# Side-Chain Requirements for a Minibinder Against an AlpA Family Regulator

A surface that mixes positive charge with exposed hydrophobic groups poses a double problem: a binder must cover the nonpolar atoms while accommodating lysines and arginines that are costly to remove from water. The site considered here, on an AlpA family phage regulatory protein from the Brucella/Ochrobactrum group, spreads such a mixture across helices, strands and a loop.

Target sequence: MQSQISTVQQRSLDHIKAPRLLDVNDVKRLTTLGKTTIYQYVKDDKFPKPLRLGANKIRWREDEIVEWLESLPRA

Starting minibinder, 79 residues: DEDEENNPEVDDLLGNFIIAPPALLRRLRRRVRAVGSPRARRLLRRLRRLAKEGDKSRPRYLRRARRIIKRIKRIIDAA

This is the structural model for those sequences.
């Protein structure tokens, strides 16, 4: 009812303010690609560019990974 | 297998190697010099050469880079 639906909607709206960030393991799970293949695609400009978080961390926006998946051609 | 091993820190180092090789190499050089390991220095020279001369179009480029980075990281962590 309102409390159940509102709670789910509230959590979703709170997350819209900041992008969800994925590490390469998360990207591997979503895409079924290997880690080496993911980085090869980044290097070849065939994959969403990752973000550098601080000095060391490499992350992707979840929405960009999903968009990339939706753009793939069908066989 | 080692390429699919769950090692988030090595994964991030590899990502930085791909995106900004000179910045990563400078950071590793500082850490390797602090440790004082001749073996880590040799590995860093190999990694630097790979960045300059490796065939970046081949999947084995990234696997070799990851393997070298992992070995350097083990030496740094053990110090």
């Amino acid at each position: 009812m309102q409390s159940q639906i509102s709670t789910v909607q509230q959590r979703s709206l709170d997350h819209i303010k900041a992008p969800r960030l994925l590490d390469v393991n998360d990207v591997k799970r979503l895409t079924t690609l290997g880690k080496t293949t993911i980085y090869q695609y980044v290097k070849d400009d065939k994959f969403p560019k990752p973000l550098r978080l601080g000095a060391n961390k490499i992350r992707w926006r979840e929405d960009e990974i999903v968009e990339w998946l939706e753009s793939l051609p069908r066989a | 297998d080692e390429d699919e091993e769950n090692n988030p820190e090595v994964d991030d180092l590899l990502g930085n190697f791909i995106i900004a090789p000179p910045a990563l190499l400078r950071r590793l050089r500082r850490r390797v010099r602090a440790v004082g390991s001749p073996r880590a220095r040799r590995l860093l020279r190999r990694l630097r050469r790979l960045a300059k001369e490796g065939d970046k179009s081949r999947p084995r480029y990234l696997r070799r880079a990851r393997r070298i980075i992992k070995r350097i990281k083990r030496i740094i962590d053990a110090a």

All structures are computed, and every statement about binding is a prediction drawn from a modeled interface, not a measurement. Each variant carries one mutation and is ranked against the current lead, which is initially the starting design.

## Helix 1 aspartates and the helix 4 surface

D11->F is expected to reduce affinity sharply. In the starting design, D11 of binder helix 1 lies against target V24 and K35, forms a salt bridge with that lysine, and hydrogen-bonds through its backbone to target Y39. Phenylalanine is bulkier and cannot pair with the charge, which may be why the variant has no reliably modeled binding mode. The starting design remains the current lead.

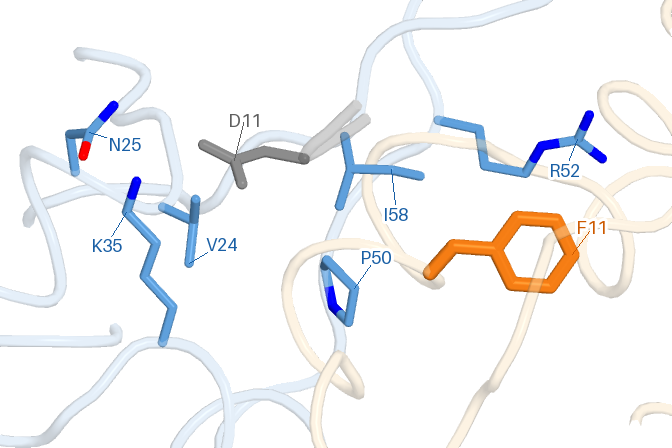
D11->F laid onto the earlier design's pose near target V24, K35 and I58, with the old side chain in gray, the new one in orange and target residues in blue. Dashes in these pictures mark polar contacts in a single prediction; the description keeps to bonds found in a majority of the models.

R63->T, in binder helix 4, is predicted to be neutral and is not retained. Arginine and threonine alike only graze target T36, so there appears to be little to lose. Elsewhere, binder R27 comes close to the similarly charged target R52, without an evident net cost.

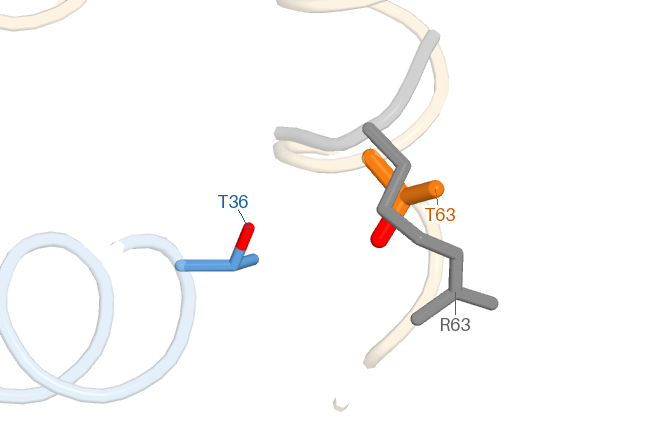
R63->T beside target T36.

The mutation D12->N is expected to hurt. Binder D12 rests on target K57, hydrogen-bonds to the backbone of target I58 and forms a salt bridge with target R59, tying helix 1 to a strand. Asparagine has nearly the same shape but no charge, and the variant cannot be placed with confidence. This suggests that the carboxylate itself matters, and the aspartate stays.

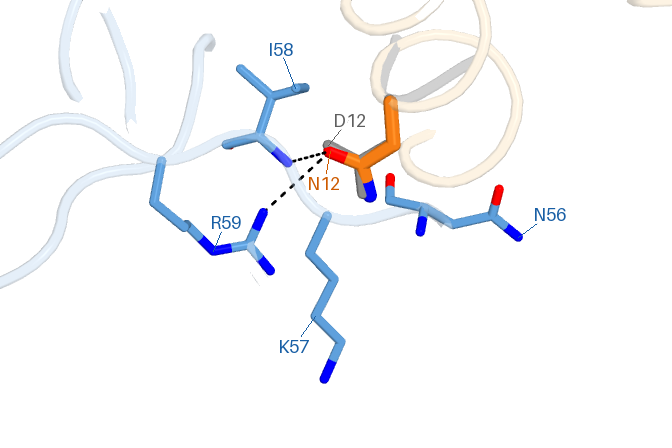
D12->N with target N56, K57, I58 and R59.

With R63->D, predicted affinity is essentially unchanged, and so is the current lead. Aspartate makes the same marginal contact with target T36 as arginine does. Since positive, uncharged and negative side chains rank alike, binder position 63 seems to contribute little to recognition.

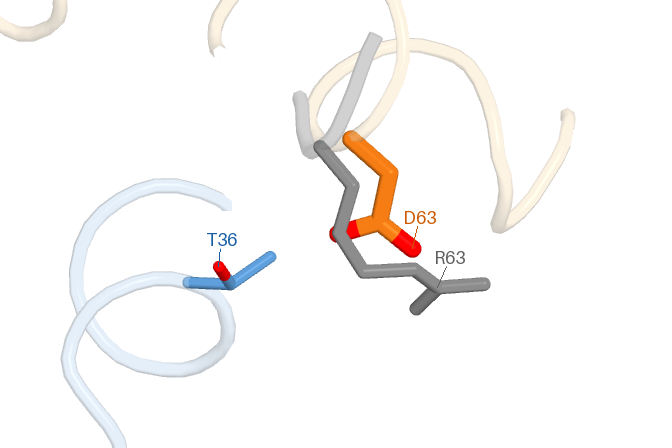
R63->D beside target T36.

L62->I is expected to enhance affinity. Binder L62 sits against T36, Y39 and Q40 on a target helix, and isoleucine keeps these contacts while also reaching target K43. Moving the branch point toward the backbone preserves hydrophobicity but alters shape, plausibly giving a closer fit. Binder R27 meanwhile loses its hydrogen bond to target N56 and approaches the like charge of target R52, costs that are apparently outweighed. This variant becomes the current lead.

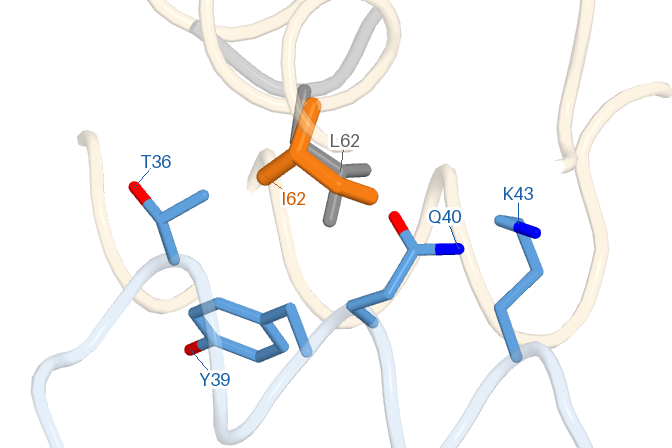
L62->I with target T36, Y39, Q40 and K43.

## The N-terminal loop and helix 1

E4->W is predicted to be strongly deleterious and is set aside. Binder E4, a loop residue, forms a salt bridge with target K28 in the starting design but only brushes it in the current lead. With tryptophan, no dependable pose emerges. Removing an acid near a basic surface may contribute, although so slight a contact does not explain the size of the effect.

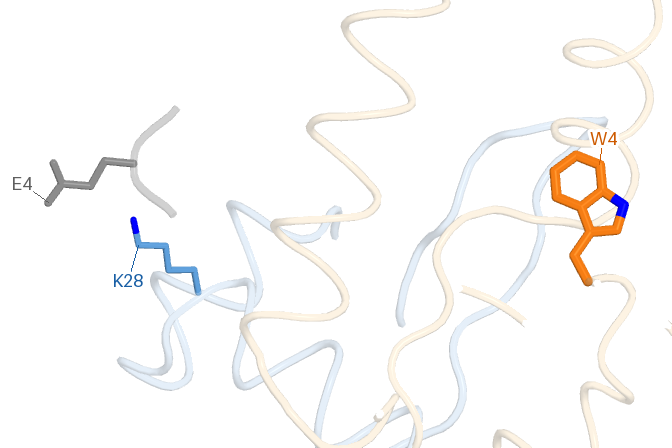
E4->W laid onto the earlier design's pose, beside target K28.

A large loss of affinity is expected from D11->K, which is not kept. The binder aspartate that pairs with target K35, and also contacts target V24 and Y39, gives way to a positive side chain. Attraction would presumably become repulsion, though the modeled complex is too uncertain to show new contacts. Like phenylalanine, lysine cannot supply the salt bridge.

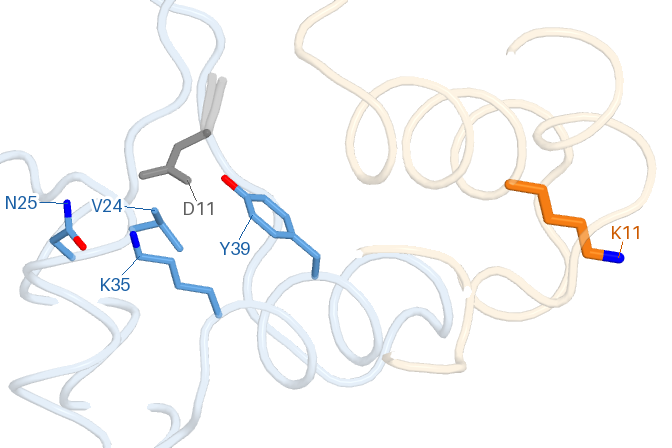
D11->K superimposed on the earlier design's pose, with target V24, N25, K35 and Y39.

G15->Y is expected to hurt considerably. Binder G15 makes only glancing contact with target Y39 and I58, whereas tyrosine packs against both and against target V42 and P50. Binder D12 and R27 also gain contacts with target N56. However, binder N16 loses its packing on target I58, and binder I19 leaves target P50 and I58. The ring probably acts as a wedge, making its own contacts at the expense of its neighbors' fit. Glycine is retained.

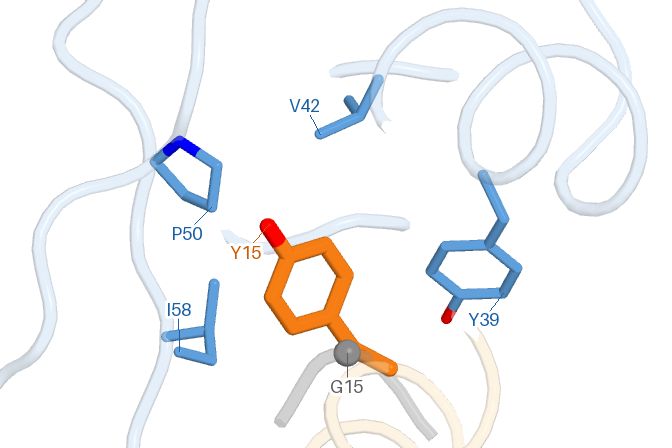
G15->Y among target Y39, V42, P50 and I58.

## Positions facing the target's helices

Y61->Q is predicted to be highly deleterious, so the current lead keeps its tyrosine. Y61, in binder helix 4, lies against target K43, and an aromatic ring offers a broad surface for the aliphatic part of a lysine. The glutamine variant has no well-defined placement. Loss of that surface is one possible cause, and weaker support for the binder's own fold is another.

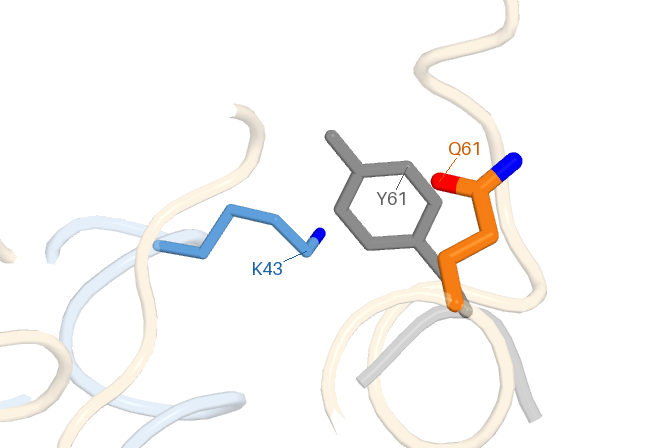
Y61->Q laid onto the earlier design's pose, next to target K43.

For D11->W, the expectation is greatly reduced affinity, and the mutation is dropped. The aspartate's contacts with target V24, K35 and Y39 are replaced by no trustworthy arrangement. Phenylalanine, lysine and tryptophan all add bulk while removing the negative charge, so the results are consistent with a need for a compact acid but do not separate size from charge.

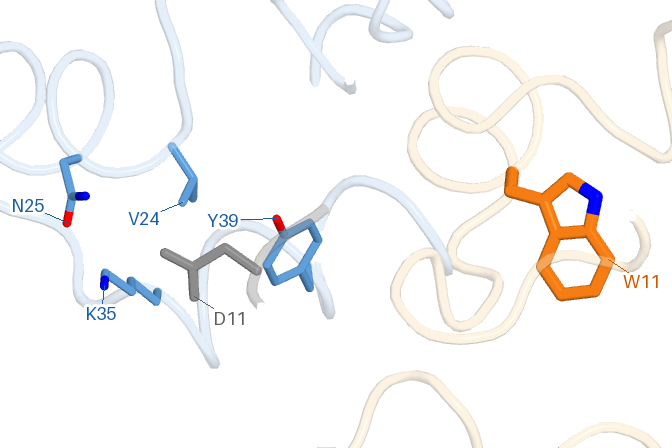
D11->W overlaid on the earlier design's pose, with target V24, N25, K35 and Y39.

S57->P is expected to reduce affinity severely and is not adopted. Binder S57, in the loop before helix 4, only skims target Q40 and K43, yet the proline variant cannot be positioned reliably. The contacts do not account for this. Proline restricts backbone rotation and lacks an amide hydrogen, so it may distort the approach to the helix.

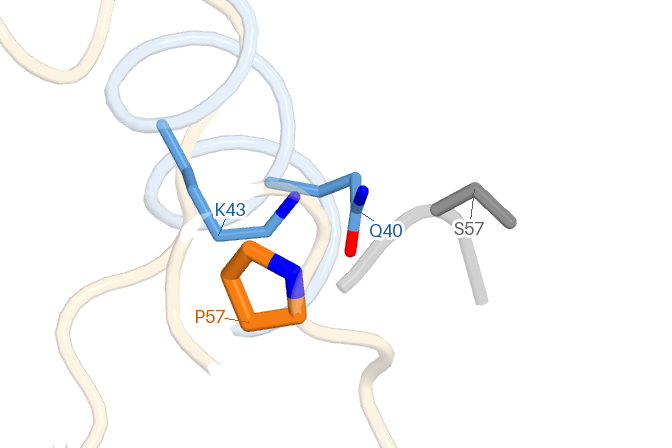
S57->P laid onto the earlier design's pose, near target Q40 and K43.

P59->D is predicted to be beneficial. Binder P59, early in helix 4, has slight contact with target T36 and Q40, and the aspartate has no persistent target contact at all. Instead, the pose shifts. Binder L13 now packs against target N56, binder I19 moves from target P50 to V42, and binder R27 regains its hydrogen bond to target N56. Binder L14 and I18 give up their contacts with target Y39 and K43, respectively.

The benefit therefore appears to be indirect. Aspartate is often favorable near a helix N-terminus, and added negative charge may suit a basic site, but neither effect can be separated from the repositioning. The variant, carrying L62->I + P59->D, becomes the current lead.

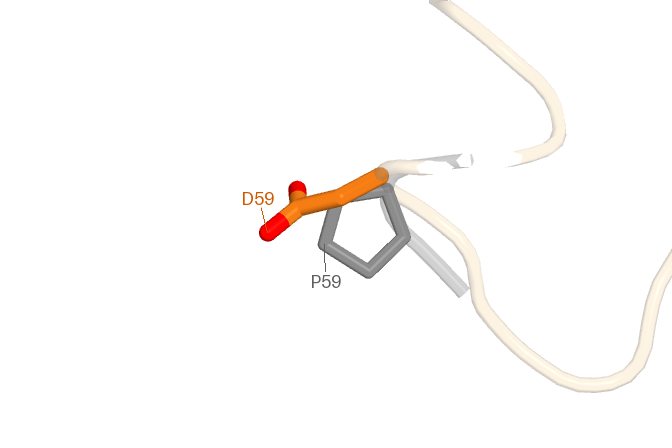
P59->D with the old binder laid onto the new pose, where no target residue is close enough to be drawn.

## The contact face of helix 1

D12->A is expected to hurt substantially and is not carried forward. Alanine touches target N56 but gives up the aspartate's packing on target K57, its hydrogen bond to the I58 backbone and its salt bridge with R59. Nearby, binder N16 transfers its hydrogen bond from the backbone of target N56 to that of A55, against which binder R27 now packs. These adjustments seem a poor substitute for a charged anchor on the strand.

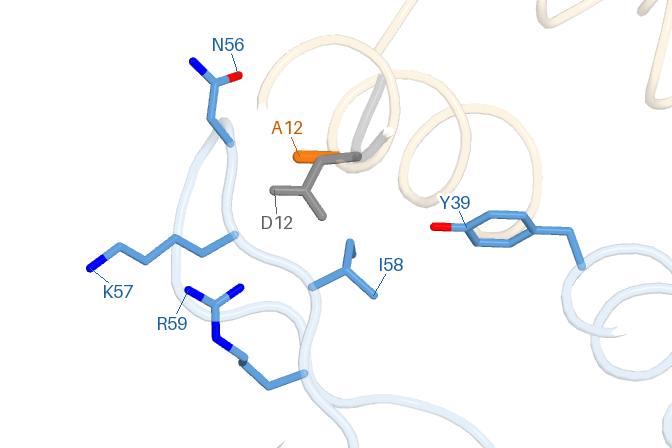
D12->A with target Y39, N56, K57, I58 and R59.

A steep fall in affinity is predicted for D12->I, leaving the current lead in place. Isoleucine offers more nonpolar surface than alanine, but its side chain can neither hydrogen-bond to the backbone of target I58 nor pair with target R59, and no convincing pose results. The missing carboxylate, common to asparagine, alanine and isoleucine, is the simplest explanation.

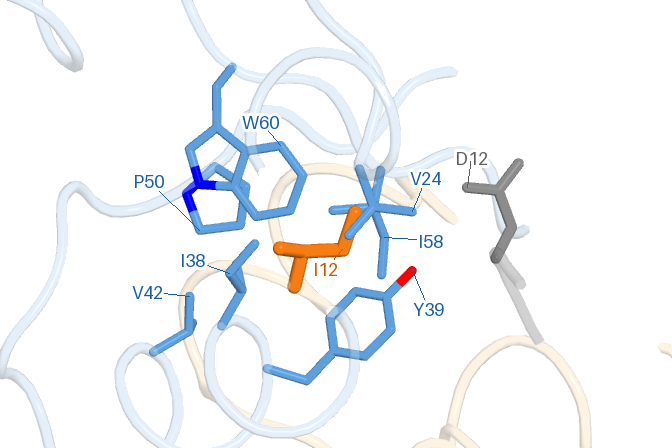
D12->I laid onto the earlier design's pose, with target residues including V24, Y39, V42 and I58.

L13->D is predicted to be markedly deleterious, and leucine stays. In the current lead, binder L13 leans on N56 in the target loop, whereas with aspartate the binding geometry is unresolved. Besides removing nonpolar surface, the mutation places another acid directly after binder D11 and D12, which could destabilize helix 1. Negative charge evidently does not suit every position, even against a basic site.

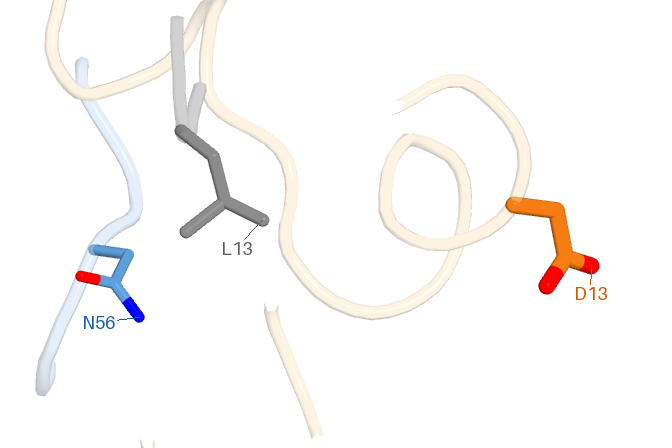
L13->D superimposed on the earlier design's pose, beside target N56.

I18->R is expected to reduce affinity greatly and is likewise left out. In the shifted pose, binder I18 packs against target T36 and Y39, a suitable setting for a compact hydrocarbon side chain. The arginine variant yields no credible complex. Its long, charged side chain would probably be costly to bury, particularly along a target helix that already bears K35 and K43.

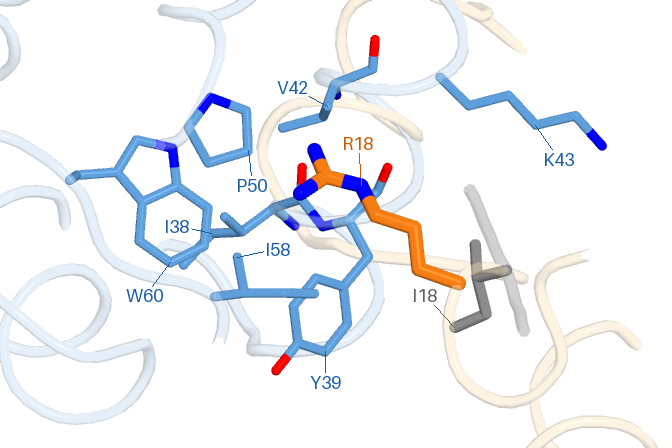
I18->R laid onto the earlier design's pose, with target residues including Y39, V42, K43 and I58.

## The interface as a whole

The best design of the series is L62->I + P59->D, whose predicted binding ranks far above that of the starting design and whose interface is modeled with confidence.

Final sequence: DEDEENNPEVDDLLGNFIIAPPALLRRLRRRVRAVGSPRARRLLRRLRRLAKEGDKSRDRYIRRARRIIKRIKRIIDAA

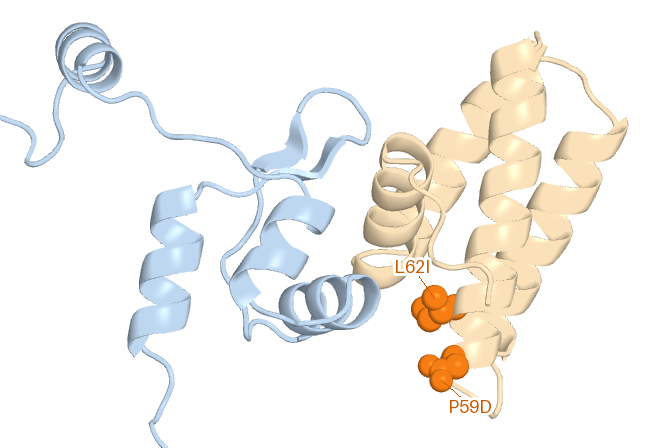
The whole final complex, with the target in pale blue, the binder in pale orange and the side chains that differ from the start as orange spheres.

The predictions favor a binder that presents short acidic side chains from helix 1: D11 toward target K35, and D12 toward target R59 and the backbone of I58. Around these anchors they favor aliphatic packing, with binder L13 on target N56, I18 on target T36 and Y39, and I19 on target V42. Binder N16 and R27 add hydrogen bonds to the target loop at A55 and N56, although neither is tested by mutation.

In binder helix 4, the modeled preferences are tyrosine over glutamine at position 61, isoleucine over leucine at 62, which finally rests on target T36, and aspartate over proline at 59, apparently for indirect reasons. Position 63 tolerates either charge.

The predictions argue against neutralizing or enlarging the binder's anchoring aspartates, putting charge in place of L13 or I18, and filling position 15 with a large ring. They also disfavor tryptophan at binder position 4 and proline at 57, even though the original loop residues scarcely contact the target in the designs where they are changed.